User: What surface does this nanobody cover on its target, a CPBP family intramembrane metalloprotease from Simkania?

Target: MTTEVKDNFLQATFRPYFHVPTVRTVAIGLGIGAGALVTTYFCFESCPWFGKTFAGVELLPKTESKAILYGLGLVVGVVTPFFEESQHRAKLENPSHLDIGINSLFYGLISGLLPGSLELRVARVFLGTLTGLFFCAARVAADDVWAPAIAHTLCNLAALKSYF

Starting nanobody: QVKLEESGGGSVQTGGSLRLTCAASGRTPSITLMGWFRQAPGKEREFVSGIGWITGATGYADSVKGRFTISRDNAKNTVDLQMNSLKPEDTAIYYCAAIRPFGFPPFFGGYAYWGQGTQVTVSS

The predicted pose of the binder on its target:
Amino acid sequence: MTTEVKDNFLQATFRPYFHVPTVRTVAIGLGIGAGALVTTYFCFESCPWFGKTFAGVELLPKTESKAILYGLGLVVGVVTPFFEESQHRAKLENPSHLDIGINSLFYGLISGLLPGSLELRVARVFLGTLTGLFFCAARVAADDVWAPAIAHTLCNLAALKSYF
Amino acid sequence: QVKLEESGGGSVQTGGSLRLTCAASGRTPSITLMGWFRQAPGKEREFVSGIGWITGATGYADSVKGRFTISRDNAKNTVDLQMNSLKPEDTAIYYCAAIRPFGFPPFFGGYAYWGQGTQVTVSS
């Protein structure tokens, strides 16, 4: 007789992380996350027409409360990346190049759905697809969803540092 | 906080030249793009020129190409806009901007720091 244990939404979402990642997995996540950051900043630097599109596009509410800022930092900087990578990359077990391409493009298209000018939306599709490719690369290289979650967390924490 | 201070504005006749300077001071982390926007009476603020902080790559609005030149001095944290062959259509308040792009993938944005603006008036 087998008893089936049903996960609630939170358990299903975070179950892929219920193990200790290897040092190799952590290193892959950090290295690919740094690569994504450098590549993103290079895009902004190398084409001022591209970079100016993001002028004044603020993503977090303005506040002077440090408690609120640190709370947002935890949620946006850590919780959200782990949630997103569970939704997008945990399922990528032995993906084909087409699977990677579709996953990355879908991620970019989500970015492009956010409100903004056409120029901003196109730029977001490009950057979202590009970062999606980095996160897929981390997933494949480490064969562990911890790697893209770490890479994504690094990107978000770097962005949050700009607010402080 | 980044603080931007513009100088060099004023009045000039058609065909004349002006040089605008923007000095950045204070905390200047992770700025990757600096440049100039302008706003003429009754019009929306528009991009004029920008320069990548590290790469030095430049970009110009079509209306100013060939007449305006942007340059930077990283040692002084300044960005200059040399404006030649000025036209009455160039009359506007010119704003220095420093752009710090960021993203929480898939959400990409950028914080902009703005100067107070400097008036450029080109008379016929």

Expert: A largely helical, hydrophobic one. CDR1 and CDR2 lie against the target around Glu45 and Pro48, while CDR3 follows its Ala55 to Leu59 loop and reaches helices bearing Tyr107, Thr131 and His152. Numbering is sequential along each chain, with no antibody scheme. All structures and binding changes here are computed, not measured.

User: Taking each variant against the running best, what does F102L in CDR3 do?

Expert: Predicted binding is essentially unchanged, so Phe102 stays. Leucine touches the same target residues, Leu59, Ala159 and Tyr163, suggesting that a nonpolar side chain suffices without a ring.

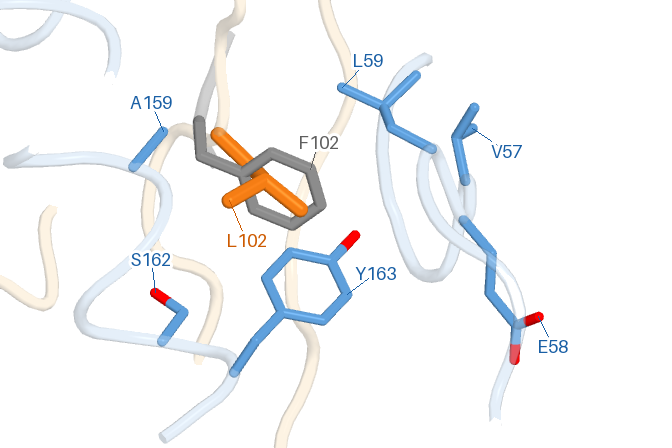
F102L near target Leu59, Ala159 and Tyr163, with the old side chain gray, the new one orange and target residues blue. Only one of the repeated predictions is pictured each time, with dashes for its possible hydrogen bonds; the discussion ignores those that don't recur across predictions.

User: And L33H in CDR1?

Expert: Predicted binding is reduced. Histidine keeps leucine's contacts with target Pro48 and Gly51 and adds a hydrogen bond to the Phe44 backbone, but binder Gly110 loses its bond to target Phe54. A polar ring may suit this nonpolar patch less well.

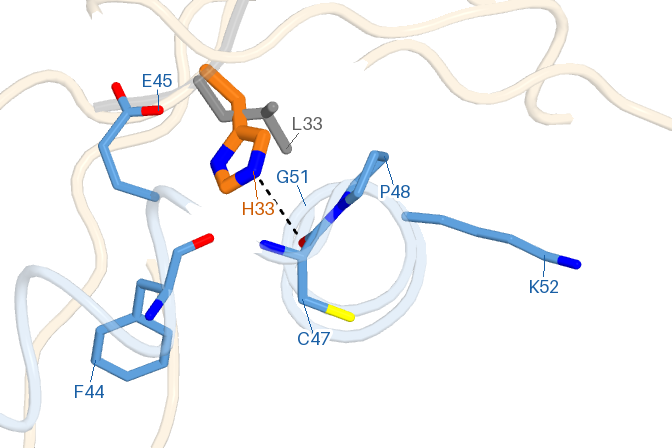
L33H with target Phe44, Pro48 and Gly51.

User: What about I99E/G110S in CDR3?

Expert: The modelled interface deteriorates. Glu99 trades isoleucine's contact with target Lys52 for Gly51, forming no salt bridge. Gly110 bonded backbone to backbone with target Phe54, Gly56 and Val57, and serine loses the Gly56 link. Either mutation could be responsible.

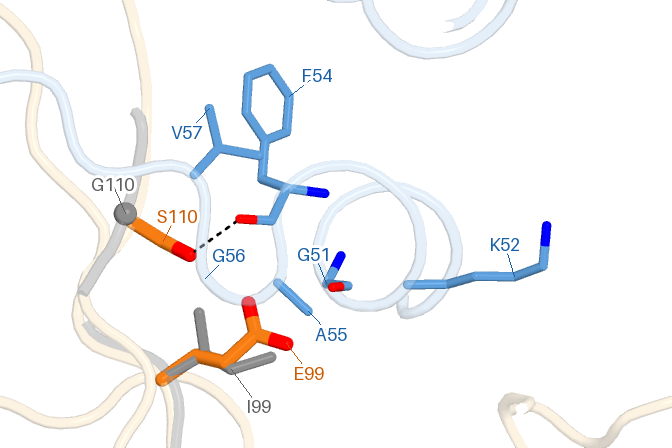
I99E/G110S with target Lys52, Phe54, Gly56 and Val57.

User: How does G103T/F107W in CDR3 fare?

Expert: It is predicted to bind more tightly and becomes the running best. Gly103 only grazed the target, whereas threonine hydrogen-bonds to its Thr40 and packs against Cys155. Trp107 keeps phenylalanine's contact with target Leu114, adds Val57, Pro115 and Arg124, and bonds to the Glu58 backbone. Both plausibly fill spare room, but their contributions cannot be separated.

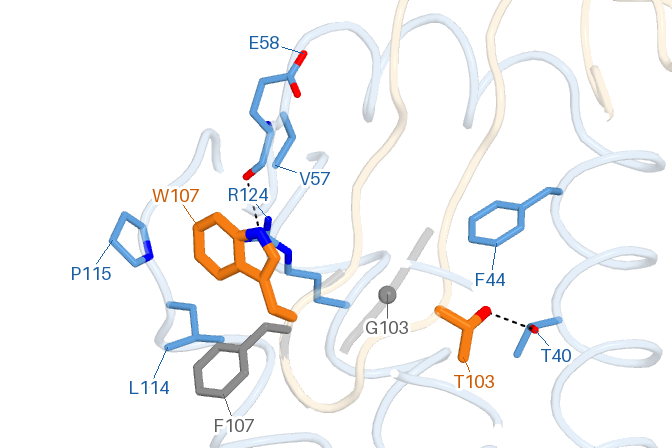
G103T/F107W with target Thr40, Val57, Glu58 and Leu114.

User: What happens with G110R/A112F in CDR3?

Expert: A large predicted loss, with no reliable binding arrangement. Gly110 lay along the target loop and Ala112 touched its Ala55. Bulky replacements may not fit there, though neither is isolated.

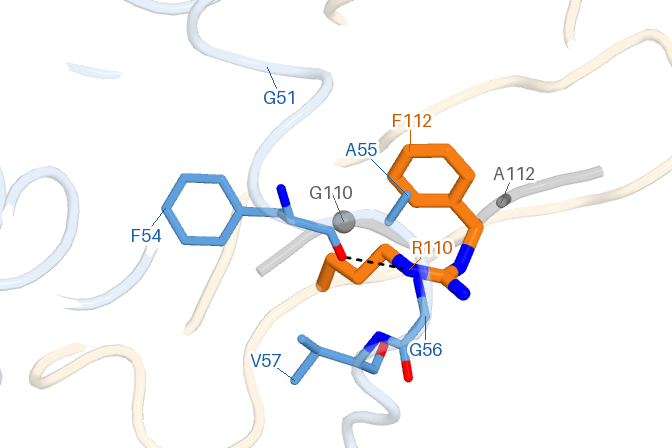
G110R/A112F with target Phe54, Ala55, Gly56 and Val57.

User: And F108L, also in CDR3?

Expert: Predicted binding is sharply reduced, and the nanobody shifts. Phe108 sat against target Phe54, Leu127 and Thr131, with its backbone bonded to Arg124. Leucine meets target Leu59 and Val76 instead, so the loss may reflect the wider rearrangement.

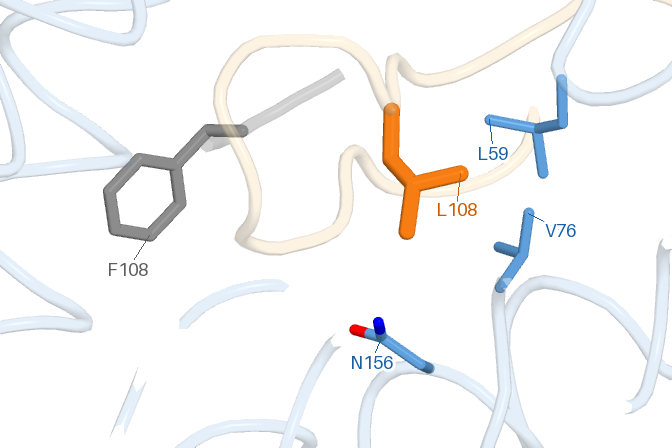
F108L with target Leu59, Val76 and Asn156, the old binder laid onto the new pose.

User: What does I51L in CDR2 do?

Expert: It is predicted to bind more weakly. Ile51 only brushed target Pro48, leucine makes no lasting contact, and binder Ile99 loses target Ala55. These small changes do not clearly explain the result.

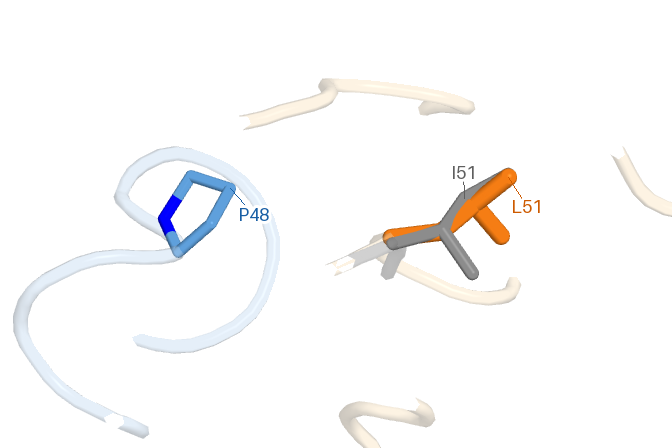
I51L beside target Pro48.

User: How about L33R in CDR1?

Expert: The modelled interface deteriorates severely, leaving the pose uncertain. Leu33 packed against target Phe44, Glu45 and Pro48. Taken with histidine, this suggests the spot prefers a nonpolar side chain, despite the nearby acid.

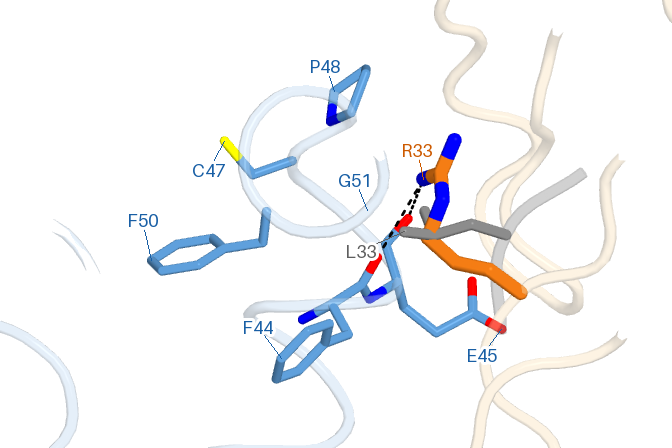
L33R with target Phe44, Glu45 and Pro48.

User: And P105R in CDR3?

Expert: A predicted loss. Proline nestled among target Tyr107, Thr131, Phe135 and His152. Arginine hydrogen-bonds to target Thr40 and the Ala36 backbone, but gives up Tyr107 and Phe135, while binder Thr103 loses its own bond to Thr40. The new bonds apparently cannot replace proline's compact fit.

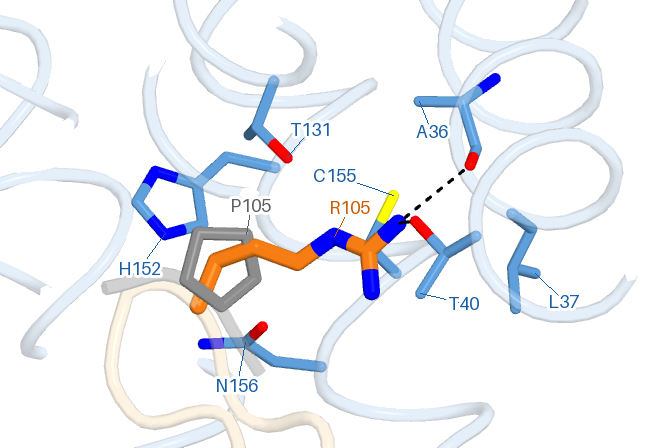
P105R with target Ala36, Thr40, Thr131 and His152.

User: What about F104S next door?

Expert: Predicted binding is improved, and this variant becomes the running best. Serine keeps target Leu59 and Asn156 but drops phenylalanine's contacts with Val76, Ala159 and Leu160. Meanwhile, binder Thr103 gains target Leu37, Pro105 gains a backbone bond to Asn156, and Pro106 reaches Glu84. Less bulk may let these neighbors settle in.

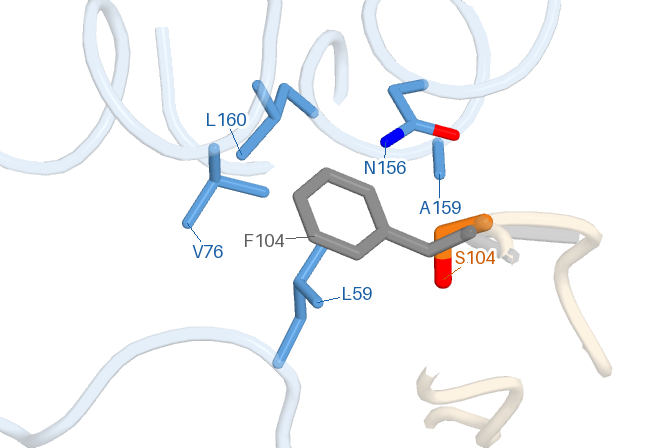
F104S with target Leu59, Val76, Asn156 and Leu160.

User: How does G52K/P106R, spanning CDR2 and CDR3, do?

Expert: It is predicted to bind far more weakly, and no dependable pose emerges. Gly52 skimmed target Glu45 and Pro48, while Pro106 rested on Glu84, Ser111 and Leu114. Either long, charged replacement could crowd its site.

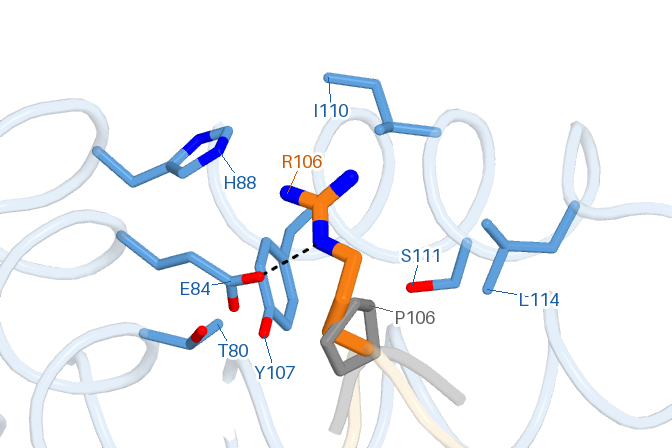
P106R with target Glu84, Ser111 and Leu114.

User: And S104W in CDR3?

Expert: Predicted binding is greatly reduced, with a shifted pose. Tryptophan leaves serine's target partners, Leu59 and Asn156, for Thr40, Thr131, Phe135 and Cys155, partly where binder Pro105 sat. Like the phenylalanine comparison, this suggests that position 104 favors little bulk.

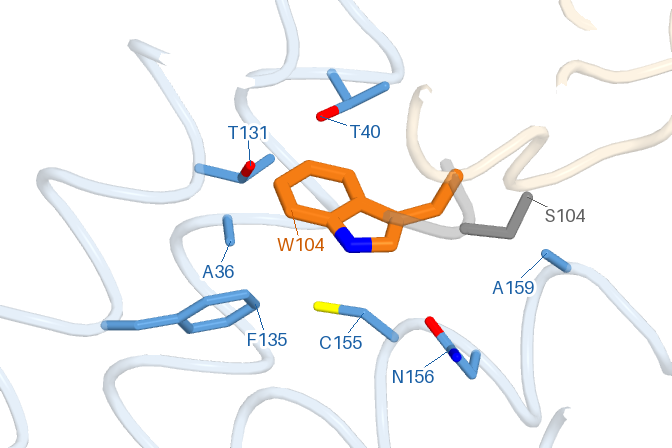
S104W with target Thr40, Thr131, Phe135 and Cys155.

User: What does F108Y in CDR3 do?

Expert: The modelled interface is about as good as before, so Phe108 stays. Tyrosine keeps much of the ring's packing and hydrogen-bonds to target Thr131 and the Leu127 and Gly128 backbones, but loses the backbone bond to Arg124. Burying a hydroxyl may cost what its bonds repay.

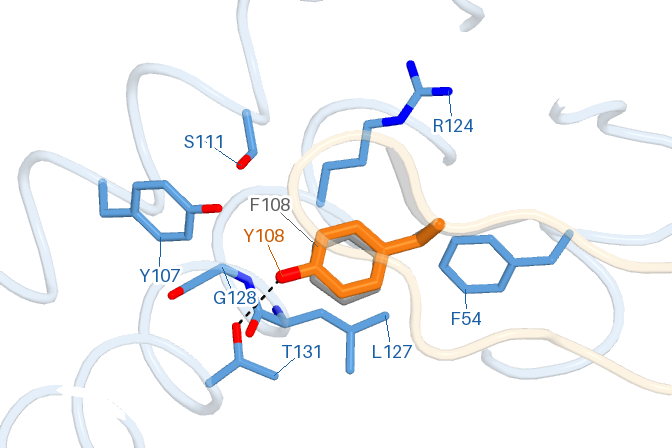
F108Y with target Arg124, Leu127, Gly128 and Thr131.

User: And F108G?

Expert: A predicted gain, making this the running best. Glycine gives up the ring's packing and only grazes target Phe54, Val57, Leu59 and Leu127. Binder Pro101 gains target Gly51 and Phe102 gains Ser162, though other contacts vanish. Since leucine fared badly, shrinking alone is no explanation. Glycine's backbone freedom may help, but the contacts do not establish that.

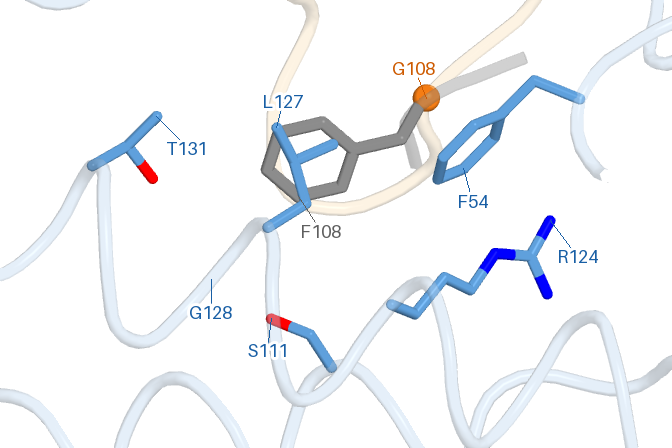
F108G with target Phe54, Arg124, Leu127 and Thr131.

User: What about its neighbor, G109E?

Expert: Predicted binding drops steeply, and the nanobody cannot be placed with confidence. Gly109 lightly touched target Phe54 and Val57. Glutamate may restrict the backbone or push charge against this nonpolar surface.

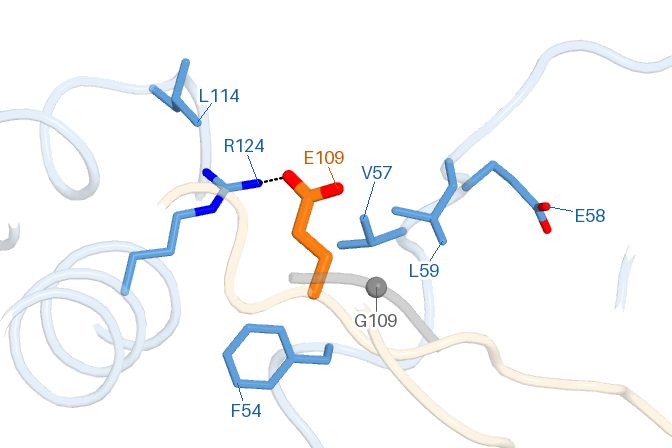
G109E with target Phe54, Val57 and Glu58.

User: How does G110Y/A112T in CDR3 fare?

Expert: A large predicted loss, without a trustworthy pose. Gly110 supplied backbone bonds to the target loop, while Ala112 scarcely reached its Ala55. Every variant replacing Gly110 fares worse, suggesting a need for glycine, although each also carries another mutation.

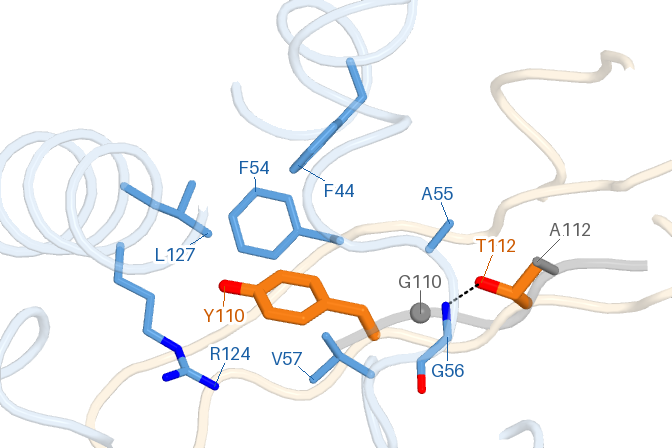
G110Y/A112T with target Phe54, Ala55, Gly56 and Val57.

User: And T58E in CDR2?

Expert: Predicted binding is effectively unchanged, so Thr58 stays. Both side chains merely skim target Pro48, and this peripheral position seems to tolerate charge.

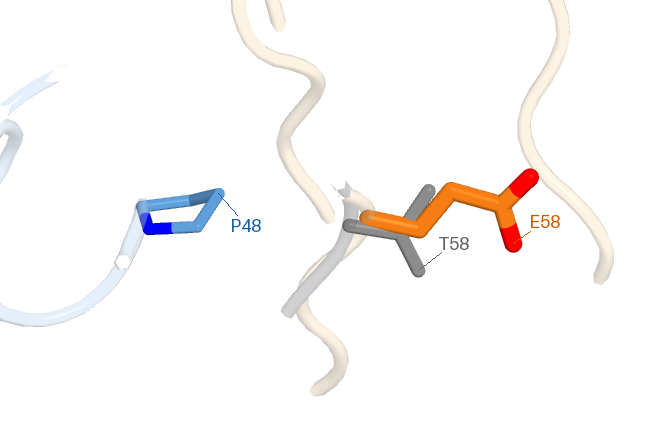
T58E beside target Pro48.

User: What happens with G52P in CDR2?

Expert: The modelled interface deteriorates badly, with no convincing pose. Gly52 barely met the target, but it precedes binder Trp53, Ile54 and Thr55, whose backbones bond to target Glu45. Proline, and perhaps lysine earlier, may distort that turn.

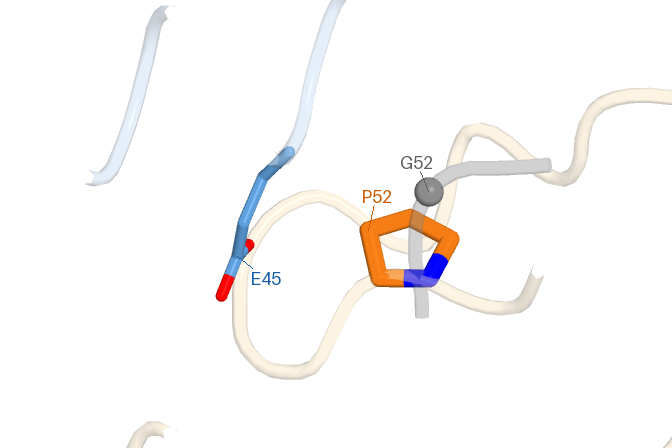
G52P beside target Glu45.

User: Which design is best overall?

Expert: The one carrying G103T/F104S/F107W/F108G, predicted to bind far more tightly than the start, with a confidently modelled interface.

Final nanobody: QVKLEESGGGSVQTGGSLRLTCAASGRTPSITLMGWFRQAPGKEREFVSGIGWITGATGYADSVKGRFTISRDNAKNTVDLQMNSLKPEDTAIYYCAAIRPFTSPPWGGGYAYWGQGTQVTVSS

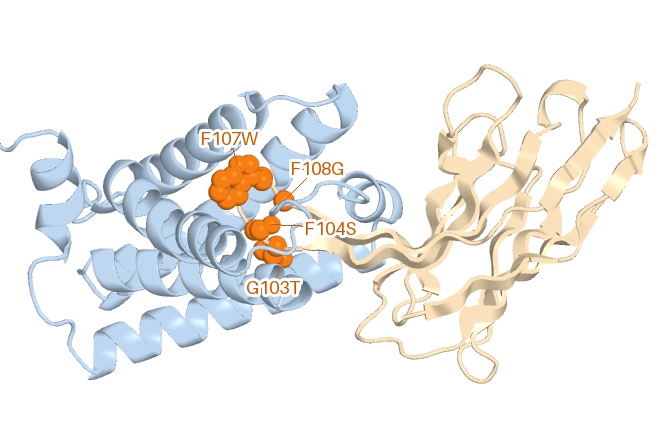
The whole final complex, with the target pale blue, the binder pale orange and side chains differing from the start as orange spheres.

User: What does this target want from a binder?

Expert: The predictions favor a CDR2 turn that hydrogen-bonds to target Glu45 through binder residues 53 to 55, with Gly52 and Ile51 preserved, and nonpolar Leu33 against target Pro48.

In CDR3, they favor phenylalanine or leucine at 102, Thr103 against target Thr40 together with Trp107 against Leu114, and a small residue at 104. Pro105 fits by target Tyr107, Phe135 and His152, with Pro106 alongside. Glycine does best among the residues tried at 108, and is worth keeping at 109 and at 110, where the backbone pairs with the target loop.

They argue against long, charged side chains at binder positions 33, 105 and 109, bulk at 104, leucine at 108 and proline at 52. Extra hydrogen bonds alone bring no assured predicted gain, and this surface appears to reward a compact CDR3 that can settle against it.